Scientist: Our target is a DUF559 domain-containing protein from Devosiaceae. Its site spans a β-strand and neighbouring helices, and the binder is a nanobody, numbered sequentially rather than by an antibody scheme.

Target: MNKVALAQQLRLEQTPPERRFWAMLYTFRQSGWHFRRQAPIGPYIVDFVCKRARVVFEIDGESHFSEAGMAADRIRTQYLESRGYRVIRFTNHEVMTSGDGVYVLVSGILDEAGGTPT

Starting nanobody: DVQLVESGGGLVQAGGSLRLSCAASGFTFSRYIMYWGRQAPGKGREWVSGIRSDGSVKAYASSVKGRFTISRDNAKNTLYLQMNNLKPEDTALYYCAKFRNGLYIRFGDFDNYYWGQGTQVTVSS

Colleague: Every structure and binding effect here is a computational prediction; nothing is measured experimentally.

Scientist: Where does S53R with F107V and G108Y fall: stronger binder, weaker binder, or no change?

Colleague: Predicted much weaker, so the starting design stays. In CDR3, binder Phe107 rests against target Phe90, Glu94, Gly101 and Leu105, and binder Gly108's backbone hydrogen-bonds to that glutamate. Binder Ser53 only grazes target Asp111. The variant has no reliable pose, perhaps through losing the ring or crowding the loop.

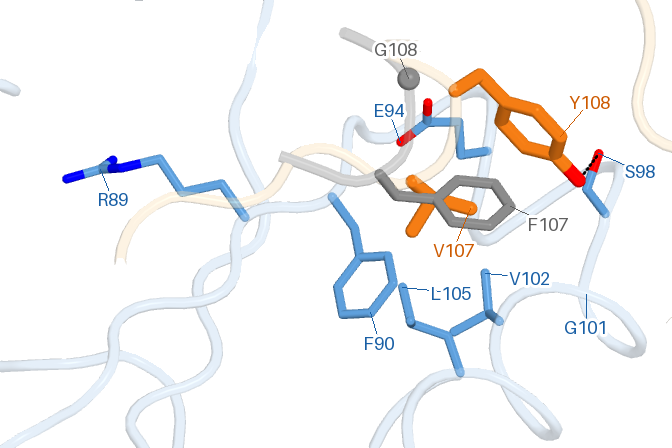
F107V and G108Y near target Phe90 and Glu94, with old side chains gray, new ones orange and target residues blue. Each close-up shows one of several predicted models, with close polar atoms joined by dashes; a bond that most other predictions lack is treated as absent in the text.

Scientist: What's I33V likely to do to binding?

Colleague: Enhance it, by prediction, making this the running best. The smaller CDR1 side chain keeps target Val104 and Gly108 but leaves Leu105. It may fit that helix more comfortably, though contacts alone don't explain the gain.

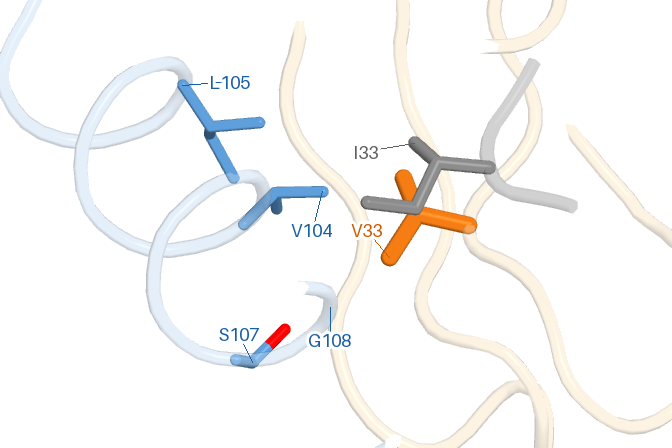
I33V beside target Val104, Leu105 and Gly108.

Scientist: How do F99L and L103T alter recognition of the target?

Colleague: Predicted recognition improves, and both carry forward. Binder Leu99 touches target Leu105 as phenylalanine did. Binder Thr103 keeps the backbone pairing with target Val87 and adds a hydrogen bond to Glu81. A hydroxyl plausibly suits that carboxylate better than leucine, although either replacement could contribute.

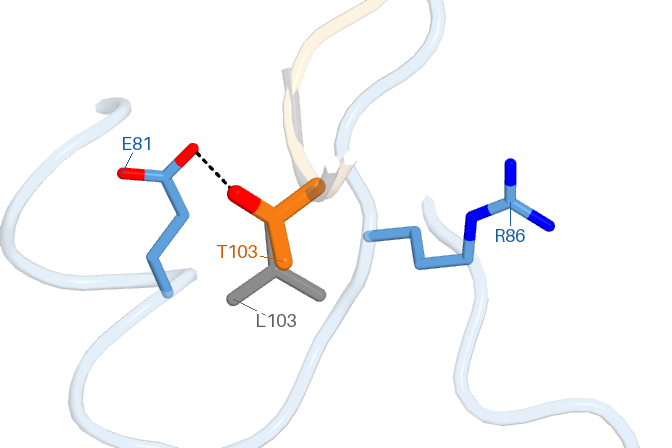
L103T beside target Glu81 and Arg86.

Scientist: Do R52T, Y104E and F107Y together tend to improve or spoil binding?

Colleague: Seemingly neither, as modelled, so none is kept. Binder Thr52 touches target Val104 but loses arginine's salt bridge to Asp111, while binder Glu104 gains one to target Arg89. Binder Tyr107 preserves phenylalanine's contacts. Elsewhere, binder Tyr35 meets target Val104, and binder Lys65 releases target Asp100. Gains and losses may cancel.

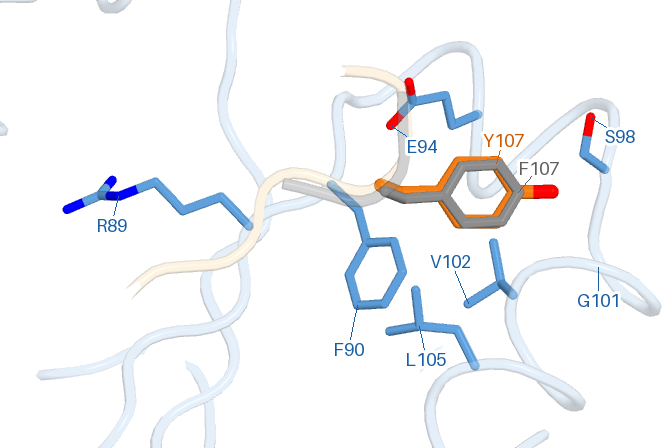
F107Y among target Phe90, Glu94 and Leu105.

Scientist: Does V33Y with F107I strengthen binding?

Colleague: No, predicted binding gets far weaker, with no convincing pose, and both are dropped. Tyrosine may be too bulky where binder Val33 meets target Val104, and branched isoleucine may poorly replace a flat ring against target Phe90.

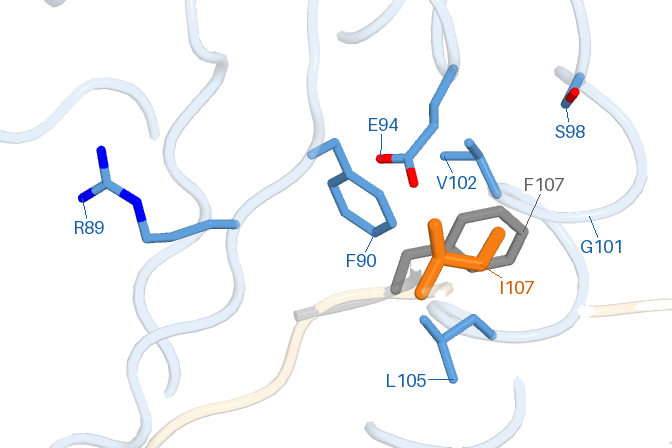
F107I near target Phe90, Gly101 and Leu105.

Scientist: With G50A, A59T and F107L, does the binder become less sticky?

Colleague: Yes, far less in the prediction, so the running best stands. Beforehand, binder Gly50 skims target Val104 and binder Ala59 touches target Asp100; afterwards, placement is uncertain. Leucine is hydrophobic too, so binder position 107 may need aromatic shape, though the accompanying replacements cloud that inference.

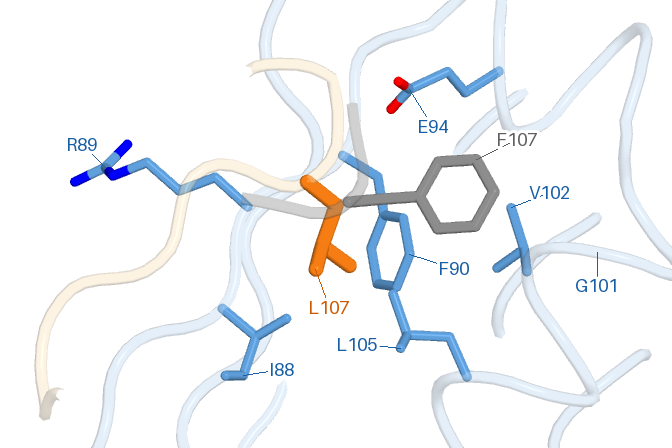
F107L near target Ile88, Phe90 and Leu105.

Scientist: How would you classify I105L: stronger, weaker, or no change?

Colleague: No real predicted change, so binder Ile105 stays. Both residues lie against target Ile88 and pair their backbones with target Val87 and Arg89. Either hydrophobic shape apparently serves.

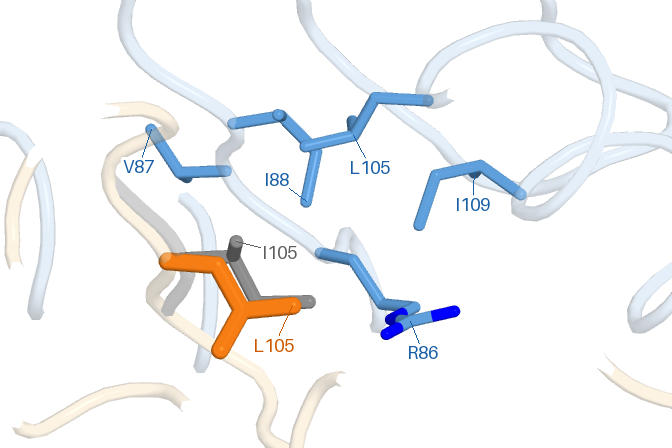
I105L beside target Val87 and Ile88.

Scientist: What are I51L and Y104I likely to do?

Colleague: Likely nothing to computed binding, and neither is retained. Binder position 51 hardly reaches target Val104 either way. Binder Ile104 keeps target Thr77 and trades tyrosine's contacts with Val87 and Arg89 for Glu81, apparently an even exchange.

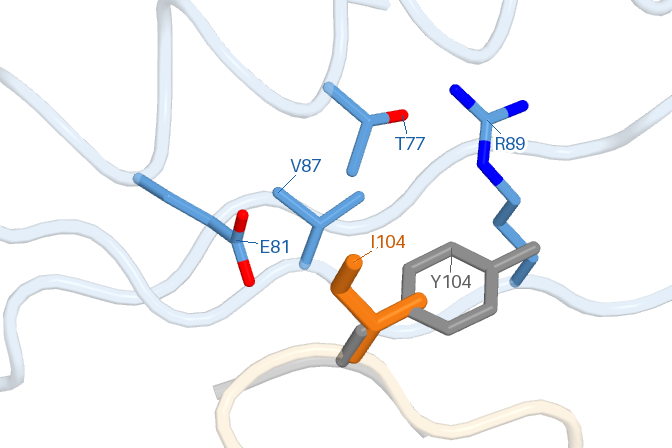
Y104I among target Thr77, Glu81, Val87 and Arg89.

Scientist: How do R31L, Y32N and Y113I alter recognition?

Colleague: Modelled recognition worsens greatly, so they are discarded. Binder Asn32 largely loses tyrosine's packing against target Glu112, and binder Ile113 loses a faint touch on target Leu105. Binder position 31 has no lasting contact either way. These modest losses don't fully explain the drop.

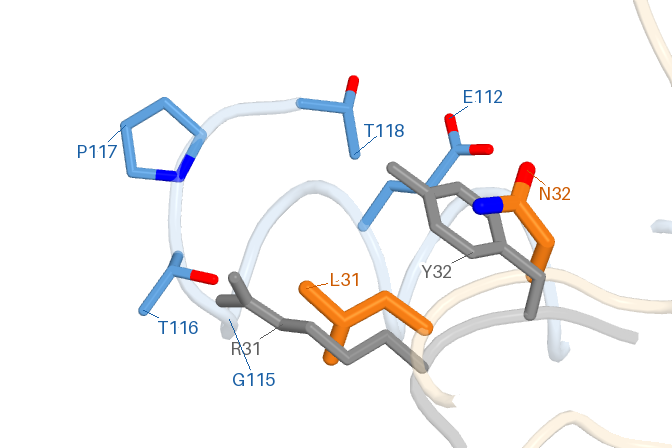
R31L and Y32N with target Glu112 and Pro117.

Scientist: Does I105P tend to improve or spoil binding?

Colleague: It is predicted to spoil it badly, leaving no dependable pose, so isoleucine remains. Binder Ile105 hydrogen-bonds through its backbone to target Val87 and Arg89. Proline lacks the amide hydrogen and constrains the backbone, so it probably breaks the strand pairing that leucine preserves.

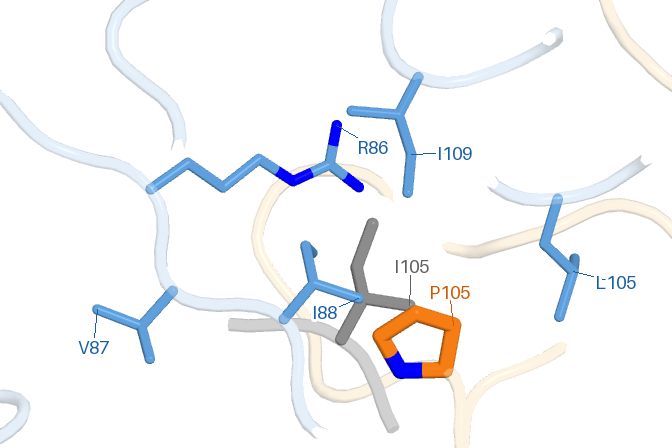
I105P near target Val87 and Ile88.

Scientist: Do V57I, N101L and Y113I strengthen binding?

Colleague: No, computed binding gets much weaker, and none carries forward. Binder Ile57 keeps target Tyr103 and adds Val104, while binder position 101 still just brushes target Glu112. The contacts explain little. Y113I again loses its glancing touch on target Leu105; perhaps that tyrosine supports CDR3's shape, but it is never changed alone.

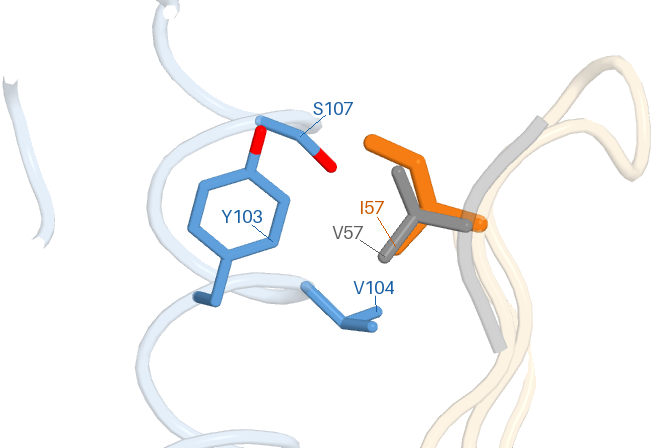
V57I beside target Tyr103 and Val104.

Scientist: With V33I, R52S and R106F, is the binder less sticky?

Colleague: Yes, predicted far less sticky, without a trustworthy pose, so the running best holds. Binder Arg52 and Arg106 form salt bridges with target Asp111 and Asp60 respectively, which neither replacement can do. The starting design accommodates Ile33, so the lost arginines seem likelier causes.

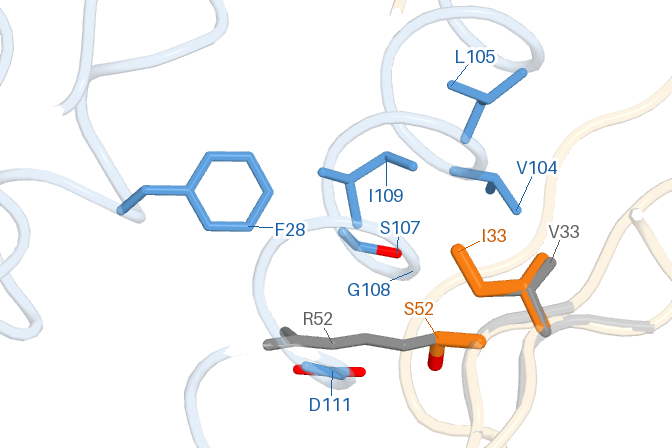
V33I and R52S, laid onto the earlier design's pose, near target Val104 and Asp111.

Scientist: Which bin takes S53G with Y104E: stronger, weaker, or no change?

Colleague: Predicted stronger, and both join the running best. Binder Glu104 gives up tyrosine's packing on target Val87 but hydrogen-bonds to Thr77 and forms a salt bridge with Arg89. Binder Gly53 loses serine's hydrogen bond to target Asp111. Charge pairing plausibly helps, now with binder Arg52 intact, though glycine may contribute too.

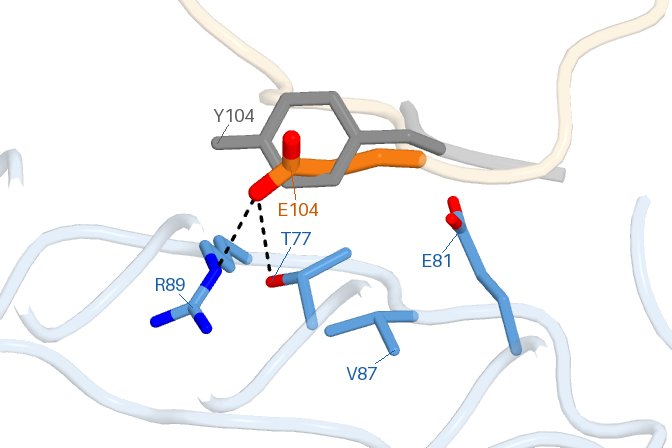
Y104E beside target Thr77 and Arg89.

Scientist: What are Y32F, R52L and L99G likely to do?

Colleague: Diminish predicted binding sharply, with no credible pose, so all are dropped. Leucine cannot reproduce binder Arg52's bridge to target Asp111, and glycine removes binder Leu99's side chain from target Leu105. Binder position 32, beside target Glu112, loses its hydroxyl. Any of these could matter.

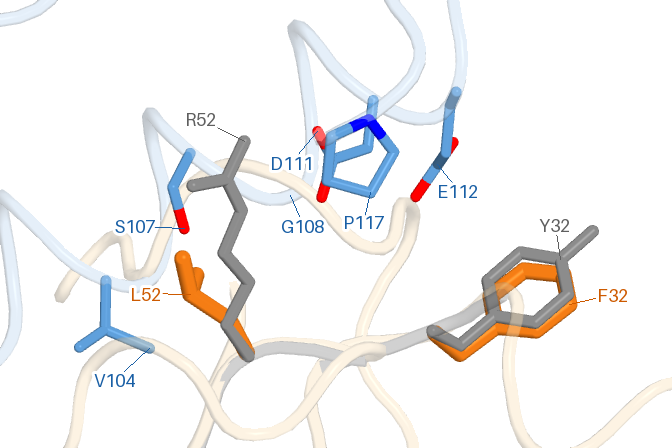
R52L and Y32F, overlaid on the earlier design's pose, near target Asp111 and Glu112.

Scientist: How do R52K, T103R and F107Y alter recognition?

Colleague: Predicted recognition worsens, so none is adopted. Binder Lys52 still touches target Ser107 but misses Asp111 despite its positive charge. Binder Arg103 loses threonine's hydrogen bond to target Glu81. Binder Tyr107 keeps the ring's contacts, which points toward the polar losses.

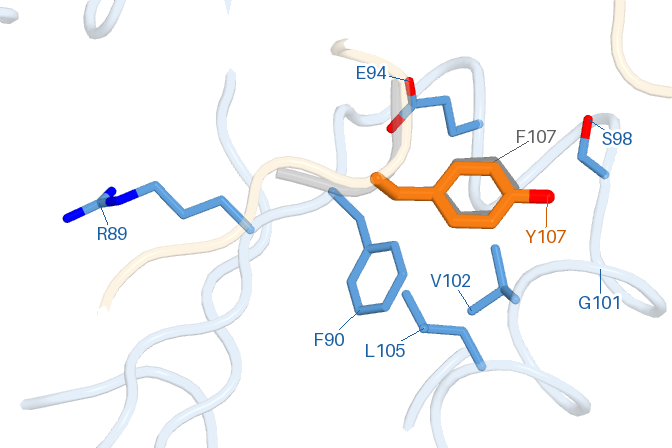
F107Y beside target Arg89, Phe90 and Glu94.

Scientist: Does G102A with R106K tend to improve or spoil binding?

Colleague: Neither, the prediction suggests, and the running best is unchanged. Binder Ala102 retains the backbone hydrogen bond to target Arg86. Binder Lys106 still leans on target Arg89 but loses the bridge to Asp60. It also avoids arginine's close approach to that positive neighbour, which may compensate.

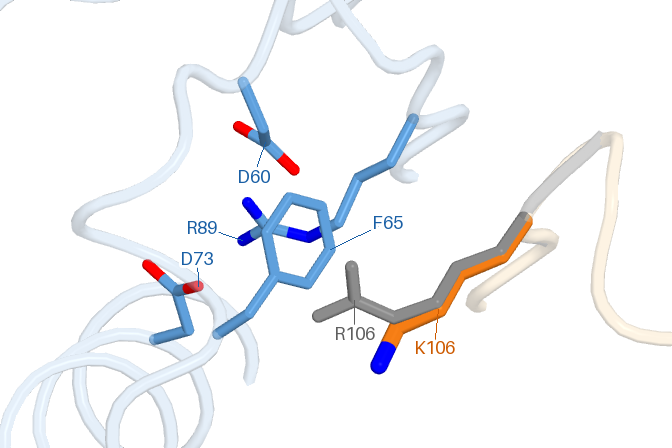
R106K among target Asp60, Asp73 and Arg89.

Scientist: Do A59S, G102L and F107Y strengthen binding?

Colleague: Yes, modelled binding strengthens, and all are kept. Binder Ser59 stays on target Asp100 but leaves Val104, and binder Trp47 leaves target Gly101. Binder Leu102 keeps the backbone bond to target Arg86, while binder Tyr107 matches phenylalanine's contacts. Serine may suit its acidic neighbour, but no new contact explains the gain.

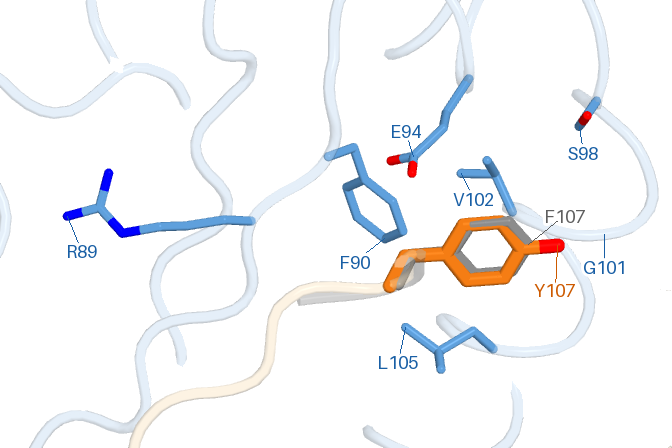
F107Y among target Phe90, Glu94, Gly101 and Leu105.

Scientist: With G50F and E104D, does the binder become less sticky?

Colleague: Yes, it is expected to be much less sticky, so neither stays. Binder Phe50 presses on target Val104 and Gly108, where glycine left room. The pose shifts, and binder Tyr60 and Lys65 lose their bonds to target Asp100. The shorter binder Asp104 keeps the bridge to target Arg89 but loses the Thr77 hydrogen bond. Crowding and reduced reach may both contribute.

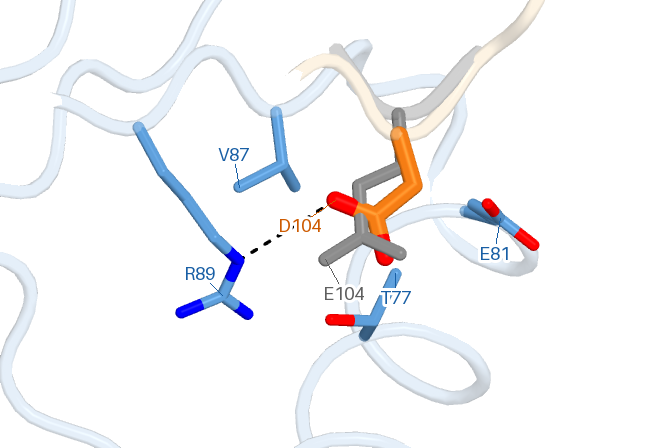
E104D beside target Thr77 and Arg89.

Scientist: Which design is best overall?

Colleague: The one carrying I33V, S53G, A59S, F99L, G102L, L103T, Y104E and F107Y. It is predicted to bind far better than the start, with a confidently modelled interface.

Its sequence: DVQLVESGGGLVQAGGSLRLSCAASGFTFSRYVMYWGRQAPGKGREWVSGIRGDGSVKSYASSVKGRFTISRDNAKNTLYLQMNNLKPEDTALYYCAKLRNLTEIRYGDFDNYYWGQGTQVTVSS

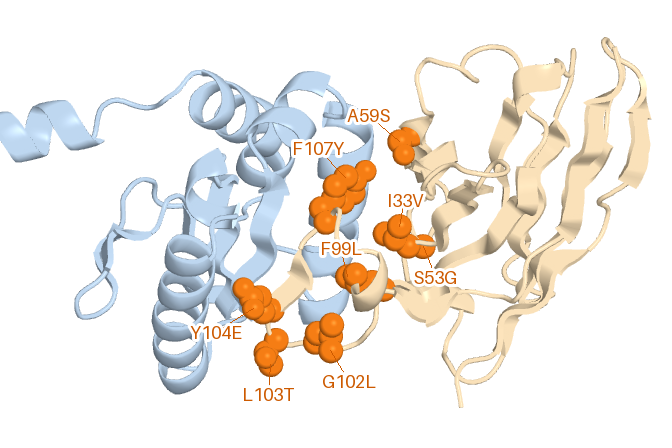
The final complex, with the target pale blue, the binder pale orange and side chains differing from the start as orange spheres.

Scientist: What does this target want from a binder?

Colleague: The predictions favor a CDR3 whose backbone at positions 103, 105 and 107 pairs with target Val87 and Arg89. Along that binder stretch, they favor threonine at 103 for target Glu81, glutamate at 104 for target Thr77 and Arg89, isoleucine or leucine at 105 for target Ile88, and an aromatic ring at 107 against target Phe90 and Leu105.

Against the helix, they favor compact hydrophobic binder Val33 and Leu99, with binder Arg52 and Lys65 reaching target Asp111 and Asp100 respectively.

In the binder, they argue against proline at 105. Less certainly, because these replacements come in combinations, they disfavor aliphatic residues at 107, large rings at 33 or 50, and losing Arg52, Tyr32 or Tyr113.